# Fitting a minibinder to a Nocardioides nucleotidyl transferase domain

A phenylalanine on a strand sits amid the site, which also offers three aspartates and a leucine-rich helix. The target is a polymerase nucleotidyl transferase domain-containing protein from Nocardioides, possibly just one domain of it, and the binder has 94 residues. All structures and binding outcomes here are computed predictions, not measurements.

Target sequence: MTGKRARVLEPETFSGAGPRAEALLRHRDEVLDVVQSYGGRDVHVFGSVARGTDHDGSDIDLVFFEDRPVSLLASLWMHRQLNEILGASVDVFAAGELPPRTLDAIAPDAVLL

Starting binder: NKDIELARKLVIQLIYRNYRRHNKLKPYGYENSFTEELEKLMKKLRKEAKENPDEPFAEPILPFIEPIEKILEESKNLSYEDLYKKTMKELEKN

The two are predicted to dock like this:
């Protein structure tokens, strides 16, 4: 697999972390289990949570990698389950569905969960 | 009417996610047309309904898809925010 690699989230990255980062870390294993149940892996965080700038209204932005396409319904169920688990607005993207240029632009922000 | 409401909610949720995706990805150089992505979404939903006829949404979904496709065809020069609002208004009709 030749997918993008991103920096792993470090404890120092989340020092004094916002509420979305705390929720994500508290529920990390559940989030990974849900994504895996739909055939995804290598979940990365990007956006404000990854940059350490999240606040109460921030989205949690996730991208995962898949070997085969996730169906439309499965992607909706994943989205709903992740929102329920995290108690927040979650944007979750399959890397294979993103234009390569867009994925390349996300990569500098992206941190492995 | 439970299946009809399920189908309506499904289309609403998918268009909402597409709108959020469009907004979220723009800073990352996402240049795809919101209109074209909605067209792809409607085609994909038709396909899933055809392939899964026993699903509760499958029978009642077409009456929600067809008006959206018409809006997309007739409203090619609307801003994506106005297009989103128009599609949501259409779906909240009876």
């Amino acid at each position: 697999m030749t997918g993008k690699r991103a920096r792993v989230l470090e404890p120092e990255t989340f020092s004094g972390a916002g509420p979305r980062a705390e929720a994500l870390l508290r529920h990390r294993d559940e989030v990974l289990d849900v994504v895996q149940s739909y055939g995804g892996r290598d979940v990365h965080v990007f956006g404000s949570v990854a940059r350490g700038t999240d606040h109460d209204g921030s989205d949690i932005d996730l991208v995962f990698f898949e070997d085969r396409p996730v169906s439309l319904l499965a992607s909706l169920w994943m989205h709903r389950q992740l929102n329920e688990i995290l108690g927040a607005s979650v944007d979750v993207f399959a890397a294979g569905e993103l234009p390569p240029r867009t994925l390349d632009a996300i990569a500098p922000d992206a941190v492995l969960l | 009417n439970k299946d009809i409401e399920l189908a309506r909610k499904l289309v609403i949720q998918l268009i909402y996610r597409n709108y959020r995706r469009h907004n979220k990805l723009k800073p990352y150089g996402y240049e795809n047309s919101f209109t074209e992505e909605l067209e792809k979404l409607m085609k994909k939903l038709r396909k899933e309904a055809k392939e899964n006829p026993d699903e509760p949404f499958a029978e009642p979904i077409l009456p929600f898809i067809e008006p959206i496709e018409k809006i997309l065809e007739e409203s090619k020069n609307l801003s994506y925010e106005d297009l989103y609002k128009k599609t949501m208004k259409e779906l909240e009709k009876n």

The phenylalanine is target F93, and the aspartates are D59, D61 and D91. Substitutions always refer to the binder, and each mutant is made from, and compared with, the best design so far.

## 1. L14F+R21N+K24I+L25F

In binder helix 1, L14 touches target L72, while R21, K24 and L25 meet target F93. K24 also pairs with target D59 and D61. Does predicted binding rise after L14F+R21N+K24I+L25F?

No, it falls sharply. F14 adds target L76 and F25 adds target F46, but I24 cannot form salt bridges. Losing those may outweigh the extra packing.

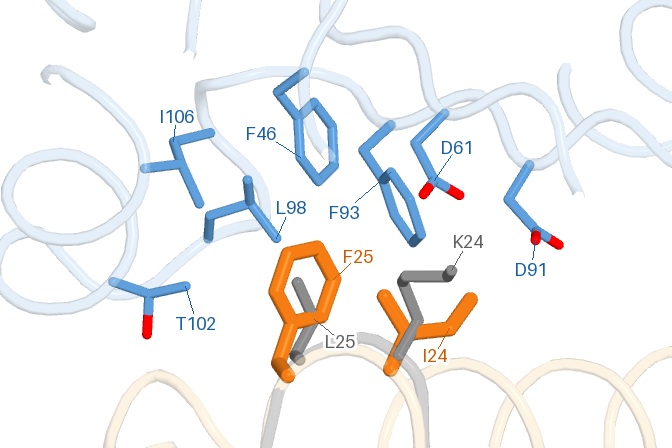
L25F and K24I near target F46, D61 and F93, with old side chains gray, new ones orange and target residues blue. Only one of the repeated predictions is pictured each time, with dashes for its possible hydrogen bonds; the text counts only contacts that most of the models share.

## 2. L45V

L45, in binder helix 2, rests against target L72. L45V: keep or toss?

Toss; predicted binding worsens. Valine still reaches target L72, but its shorter, beta-branched side chain probably fits less snugly and suits a helix less well.

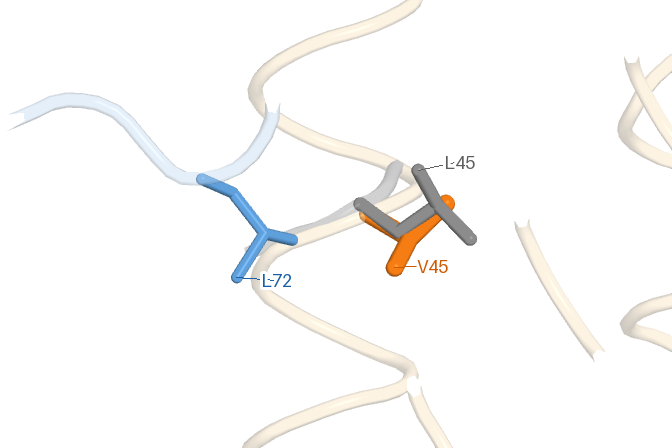
L45V beside target L72.

## 3. L10H+R17M+L25M+Y28E

In helix 1, L10 touches target L73 and L76, R17 target S75 and H79, and L25 target F93, L98 and T102. Loop residue Y28 lies against target F46, A105 and I106 and hydrogen-bonds to D109. How does L10H+R17M+L25M+Y28E affect recognition?

Predicted recognition suffers greatly. H10, M17 and M25 retain some packing, but E28 only grazes target R101. Removing a ring from a nonpolar patch is one plausible cause.

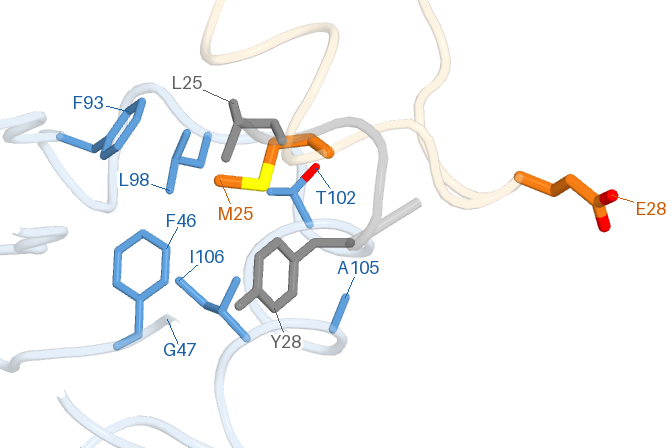
L25M and Y28E near target F46, F93, A105 and I106.

## 4. Y30A

Binder loop residue Y30 leans on target P99. Would Y30A make a stronger or weaker binder?

Weaker, by prediction. A30 merely brushes target T102, although binder Y28 gains a hydrogen bond to target R51. Aromatic rings pack well against proline, and a methyl group probably cannot stand in.

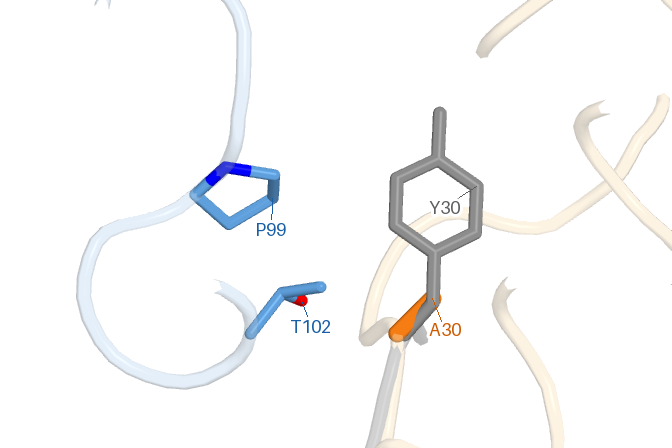
Y30A near target P99 and T102.

## 5. K44Q

K44, in helix 2, lightly touches target L72. Should K44Q go into affinity maturation?

It is optional; predicted binding seems unaffected. Q44 settles against target L72 without evident benefit, suggesting a tolerant position. The best design so far keeps lysine.

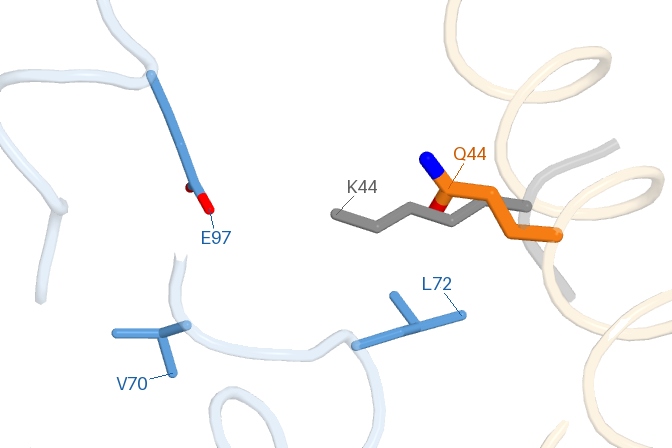
K44Q near target V70, L72 and E97.

## 6. L10S+R20Q+R21M+K24S

Along helix 1, L10 meets target L73 and L76, R21 meets target F93, and R20 and K24 pair with the target's aspartates. Does predicted binding rise after L10S+R20Q+R21M+K24S?

No, it falls. M21 still touches target F93, but S10 scarcely reaches target L76. Q20 and S24 hydrogen-bond to target D91, probably a poor exchange for salt bridges on so acidic a surface.

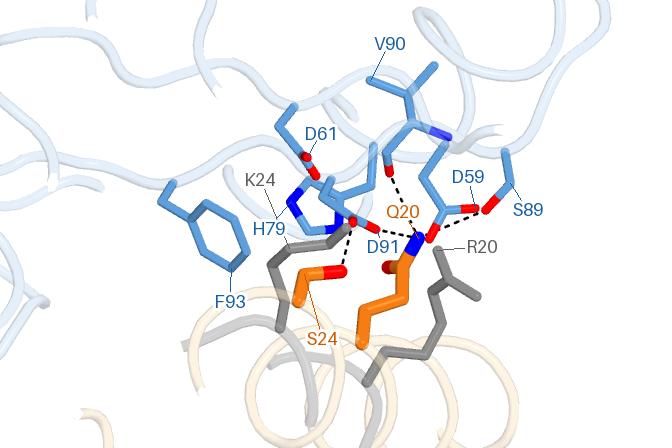
K24S and R20Q near target D59, D61, S89 and D91.

## 7. R21K

R21, in helix 1, lies against target F93. R21K: keep or toss?

Keep; predicted binding improves, and this becomes the best design so far. K21 also rests on target F93, while binder R17 loses its hydrogen bond to target S75 and binder L25 leaves target L98. The slimmer lysine may fit more easily, but the contacts do not explain the gain.

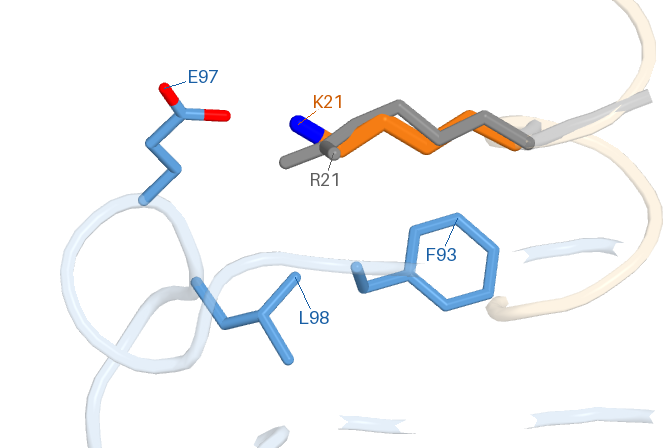
R21K near target F93, E97 and L98.

## 8. R17P+L25E+E48Q+F57Y

R17 touches target H79, and L25 target F46, F93 and T102. E48, in helix 2, hydrogen-bonds to the backbone of target L72, and loop residue F57 meets target L73. What does R17P+L25E+E48Q+F57Y do to recognition?

Predicted recognition suffers severely, and the binder cannot be placed reliably. Proline probably disrupts helix 1, while E25 would bring charge to a largely nonpolar patch.

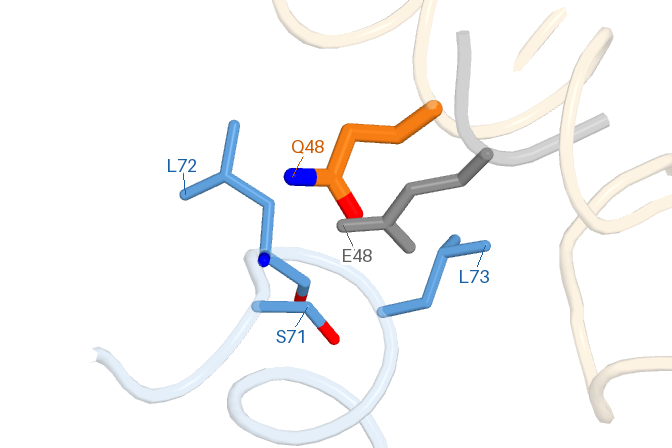
E48Q near target S71, L72 and L73.

## 9. Q13N+Y30M+E31Q+N32L

Q13, in helix 1, touches target L76. In the binder loop, Y30 rests on target P99, N32 grazes it, and E31 pairs with target R101. Would Q13N+Y30M+E31Q+N32L give a stronger or weaker binder?

Much weaker, as modelled. N13 keeps its contact, but M30 only skims the target, and Q31 and L32 find no lasting partner. The loop probably loses its hold without the ring and salt bridge.

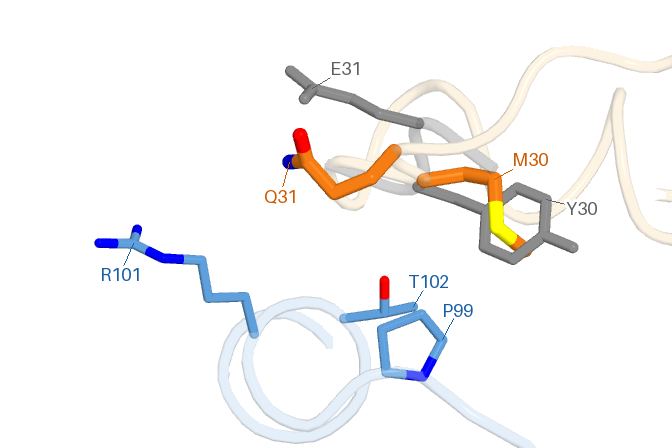
Y30M and E31Q near target P99, R101 and T102.

## 10. R17M

R17, in helix 1, sits against target H79. Should R17M go into affinity maturation?

Not on this showing; it is predicted to undermine binding badly, leaving no dependable docked arrangement. The substitution removes a positive charge, but there are no new contacts to explain the loss.

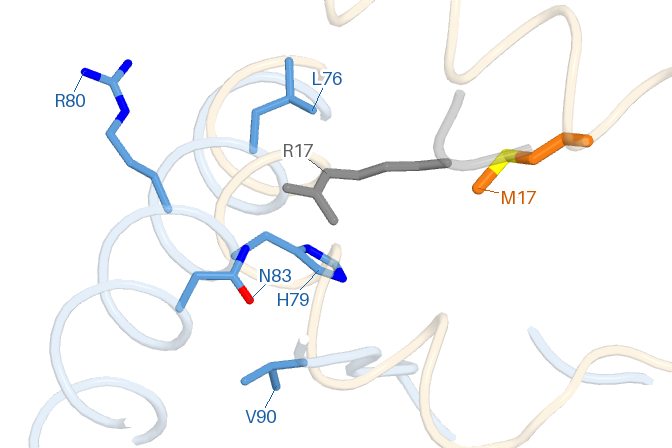
R17M laid onto the earlier design's pose, near target L76, H79 and R80.

## 11. L14Y+R20Q+K21S+L41H

L14 touches target L72 and L76, R20 pairs with target D59 and D91, and K21 meets target F93. L41, in helix 2, grazes target L72. Does predicted binding rise after L14Y+R20Q+K21S+L41H?

No, it falls steeply. Y14 and H41 touch target L72 and S21 stays on target F93, but Q20 makes only glancing contacts. Lost salt bridges and added polarity around the target leucine may both contribute.

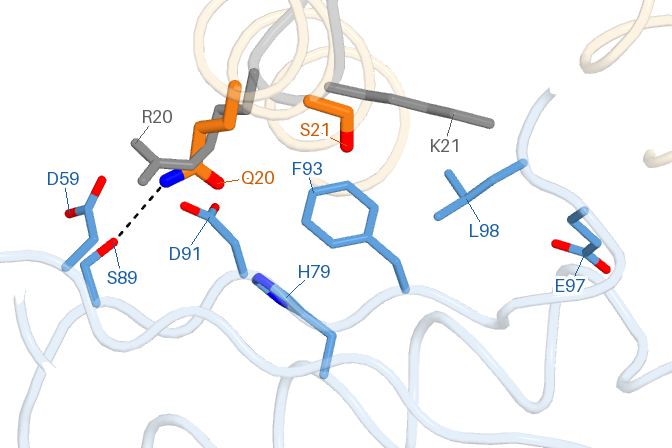
R20Q and K21S near target D59, D91 and F93.

## 12. L10P+L25S+L41S+K44E

L10 touches target L73, L25 meets target F46, F93 and T102, and L41 and K44 sit beside target L72. L10P+L25S+L41S+K44E: keep or toss?

Toss; predicted binding worsens greatly, and the binder shifts. E44 still touches target L72, but P10 and S41 make little contact and S25 none that lasts. Binder K24 also loses its salt bridge to target D59. Removing three leucines and putting proline in a helix probably loosens the fit.

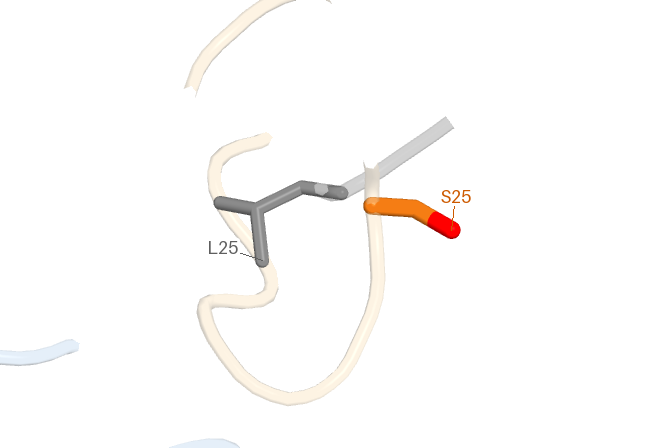
L25S with the old binder laid onto the new pose and no target residue close enough to draw.

## 13. R17H+L25E+N32Q+F57M

R17 meets target H79, and L25 target F46, F93 and T102. In the binder's loops, N32 brushes target P99 and F57 touches target L73. How does recognition respond to R17H+L25E+N32Q+F57M?

It is predicted to suffer heavily, and no trustworthy complex emerges. As in mutant 8, a charge at position 25 is a suspect, though both mutants also replace R17.

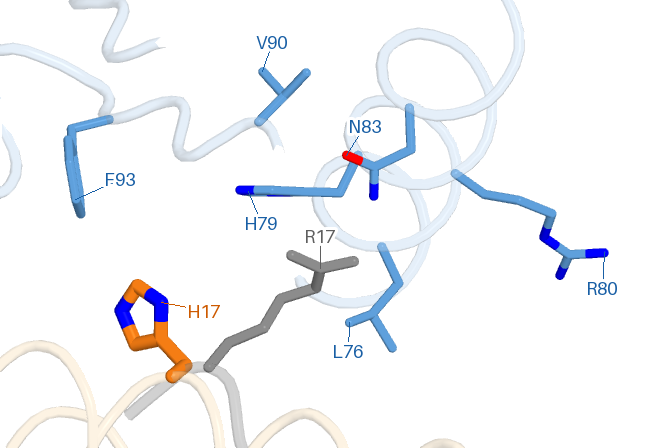
R17H laid onto the earlier design's pose, near target L76, H79 and R80.

## 14. K40A

K40, in helix 2, has no persistent contact with the target. Would you call the K40A mutant stronger or weaker?

Far weaker, by prediction, with no reliable placement on the target. Interface contacts do not explain this; the lysine might support the binder's own structure.

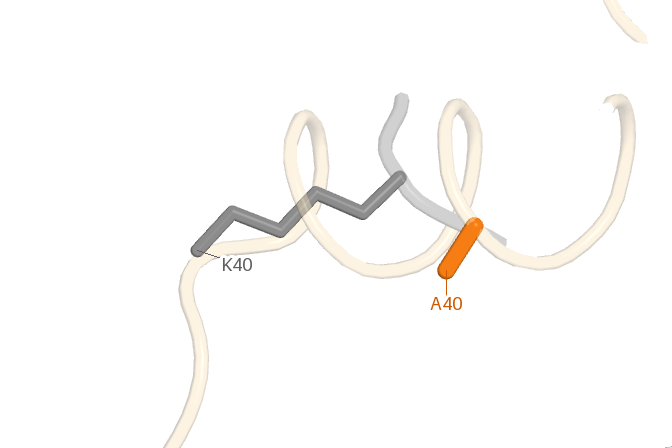
K40A laid onto the earlier design's pose, with no target residue close enough to draw.

## 15. R17W+G29T+Y30V+L41F

R17 touches target H79 and Y30 target P99. Loop residue G29 skims target R101 and T102, and L41 skims target L72. Should R17W+G29T+Y30V+L41F go into affinity maturation?

No; it is expected to undermine binding severely. W17 spreads over target L76, H79 and R80, T29 hydrogen-bonds to target T102, and F41 meets target L72. However, V30 disengages, and binder L10, L14 and Y28 each lose packing. The added bulk may displace useful contacts.

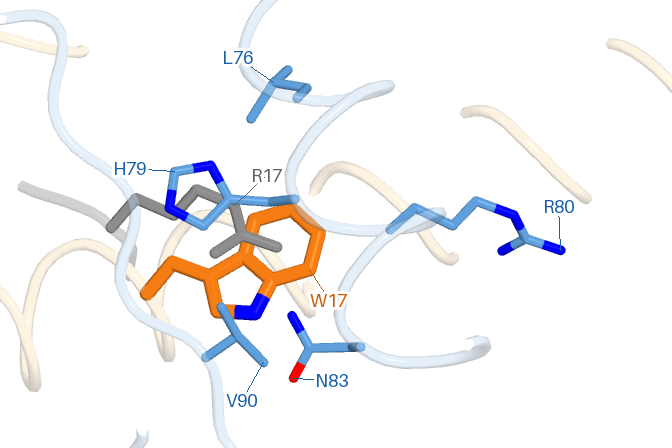
R17W near target L76, H79 and R80.

## 16. L6F+Q13D+L14F+R17M

In helix 1, L6 has no lasting target contact, Q13 touches target L76, L14 target L72 and L76, and R17 target H79. Does predicted binding rise after L6F+Q13D+L14F+R17M?

Yes, it rises, and all four join R21K in the best design so far. F6 reaches target W77 and R80, and D13 forms a salt bridge with that arginine. F14 rests on target L72, and M17 on target L76 and H79.

Broader coverage of the target helix probably helps, but no single substitution can take the credit. R17M fares badly alone and L14F appears in the losing mutant 1, so their surroundings seem to matter.

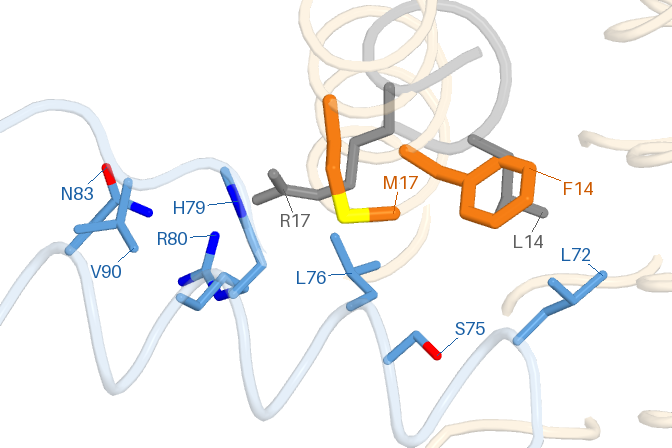
R17M and L14F near target L72, L76, H79 and R80.

## 17. K24V+Y30H+L45R+F57Q

K24 pairs with target D59 and D61, Y30 touches target P99, L45 target L72 and L73, and F57 now target W77. K24V+Y30H+L45R+F57Q: keep or toss?

Toss; predicted binding worsens. V24 keeps its packing but has no salt bridges, and H30 and Q57 disengage. R45 pairs with target E97 and hydrogen-bonds to the backbone of target V70, apparently too little to compensate.

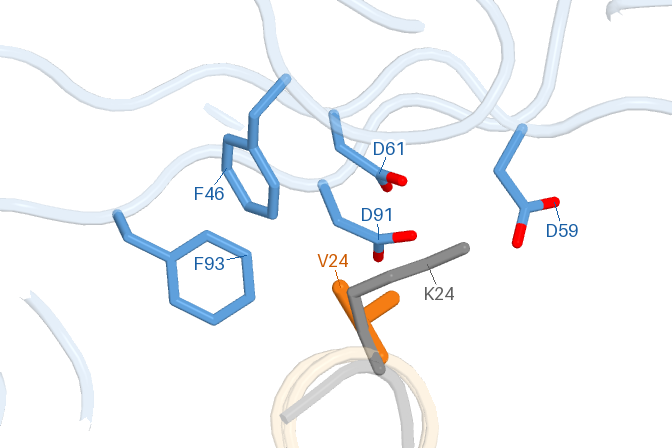
K24V near target F46, D59, D61, D91 and F93.

## What this target wants

The best design overall is mutant 16, carrying L6F+Q13D+L14F+R17M+R21K. It is predicted to bind far better than the start, with a confidently modelled interface.

Final binder: NKDIEFARKLVIDFIYMNYRKHNKLKPYGYENSFTEELEKLMKKLRKEAKENPDEPFAEPILPFIEPIEKILEESKNLSYEDLYKKTMKELEKN

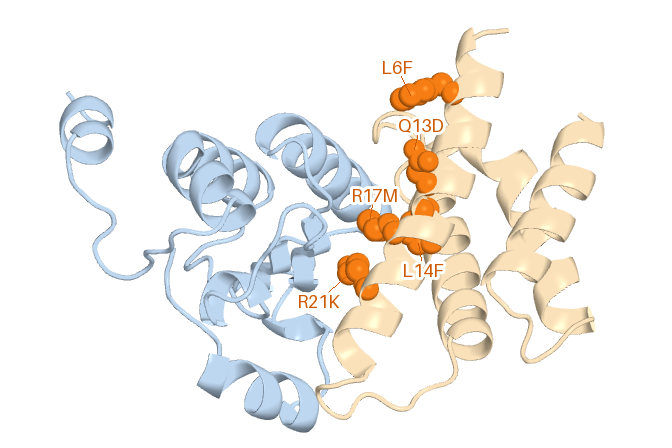
The final complex, with the target pale blue, the binder pale orange and side chains that differ from the start as orange spheres.

The predictions favor a first helix that matches two kinds of surface. Facing the target helix, it carries nonpolar F6, L10, F14 and M17, with acidic D13 opposite target R80. The substitutions there are supported only as a set. Facing the target's aspartates and F93, it carries positive R20, K21 and K24, followed by nonpolar L25. Lysine at 21 is the only gain shown in isolation, while the case for positions 20, 24 and 25 rests on combined substitutions.

In the binder loop, the predictions favor rings: Y28 against target F46, A105 and I106, and Y30 against target P99. Farther along, they prefer leucine to valine at 45, beside target L72, and the final design keeps binder F57 against target W77.

They argue against neutralizing binder positions 20 and 24, putting charge at 25 or 28, placing proline in helix 1, or making R17M alone. They also favor keeping binder K40, even though it has no stable contact with the target.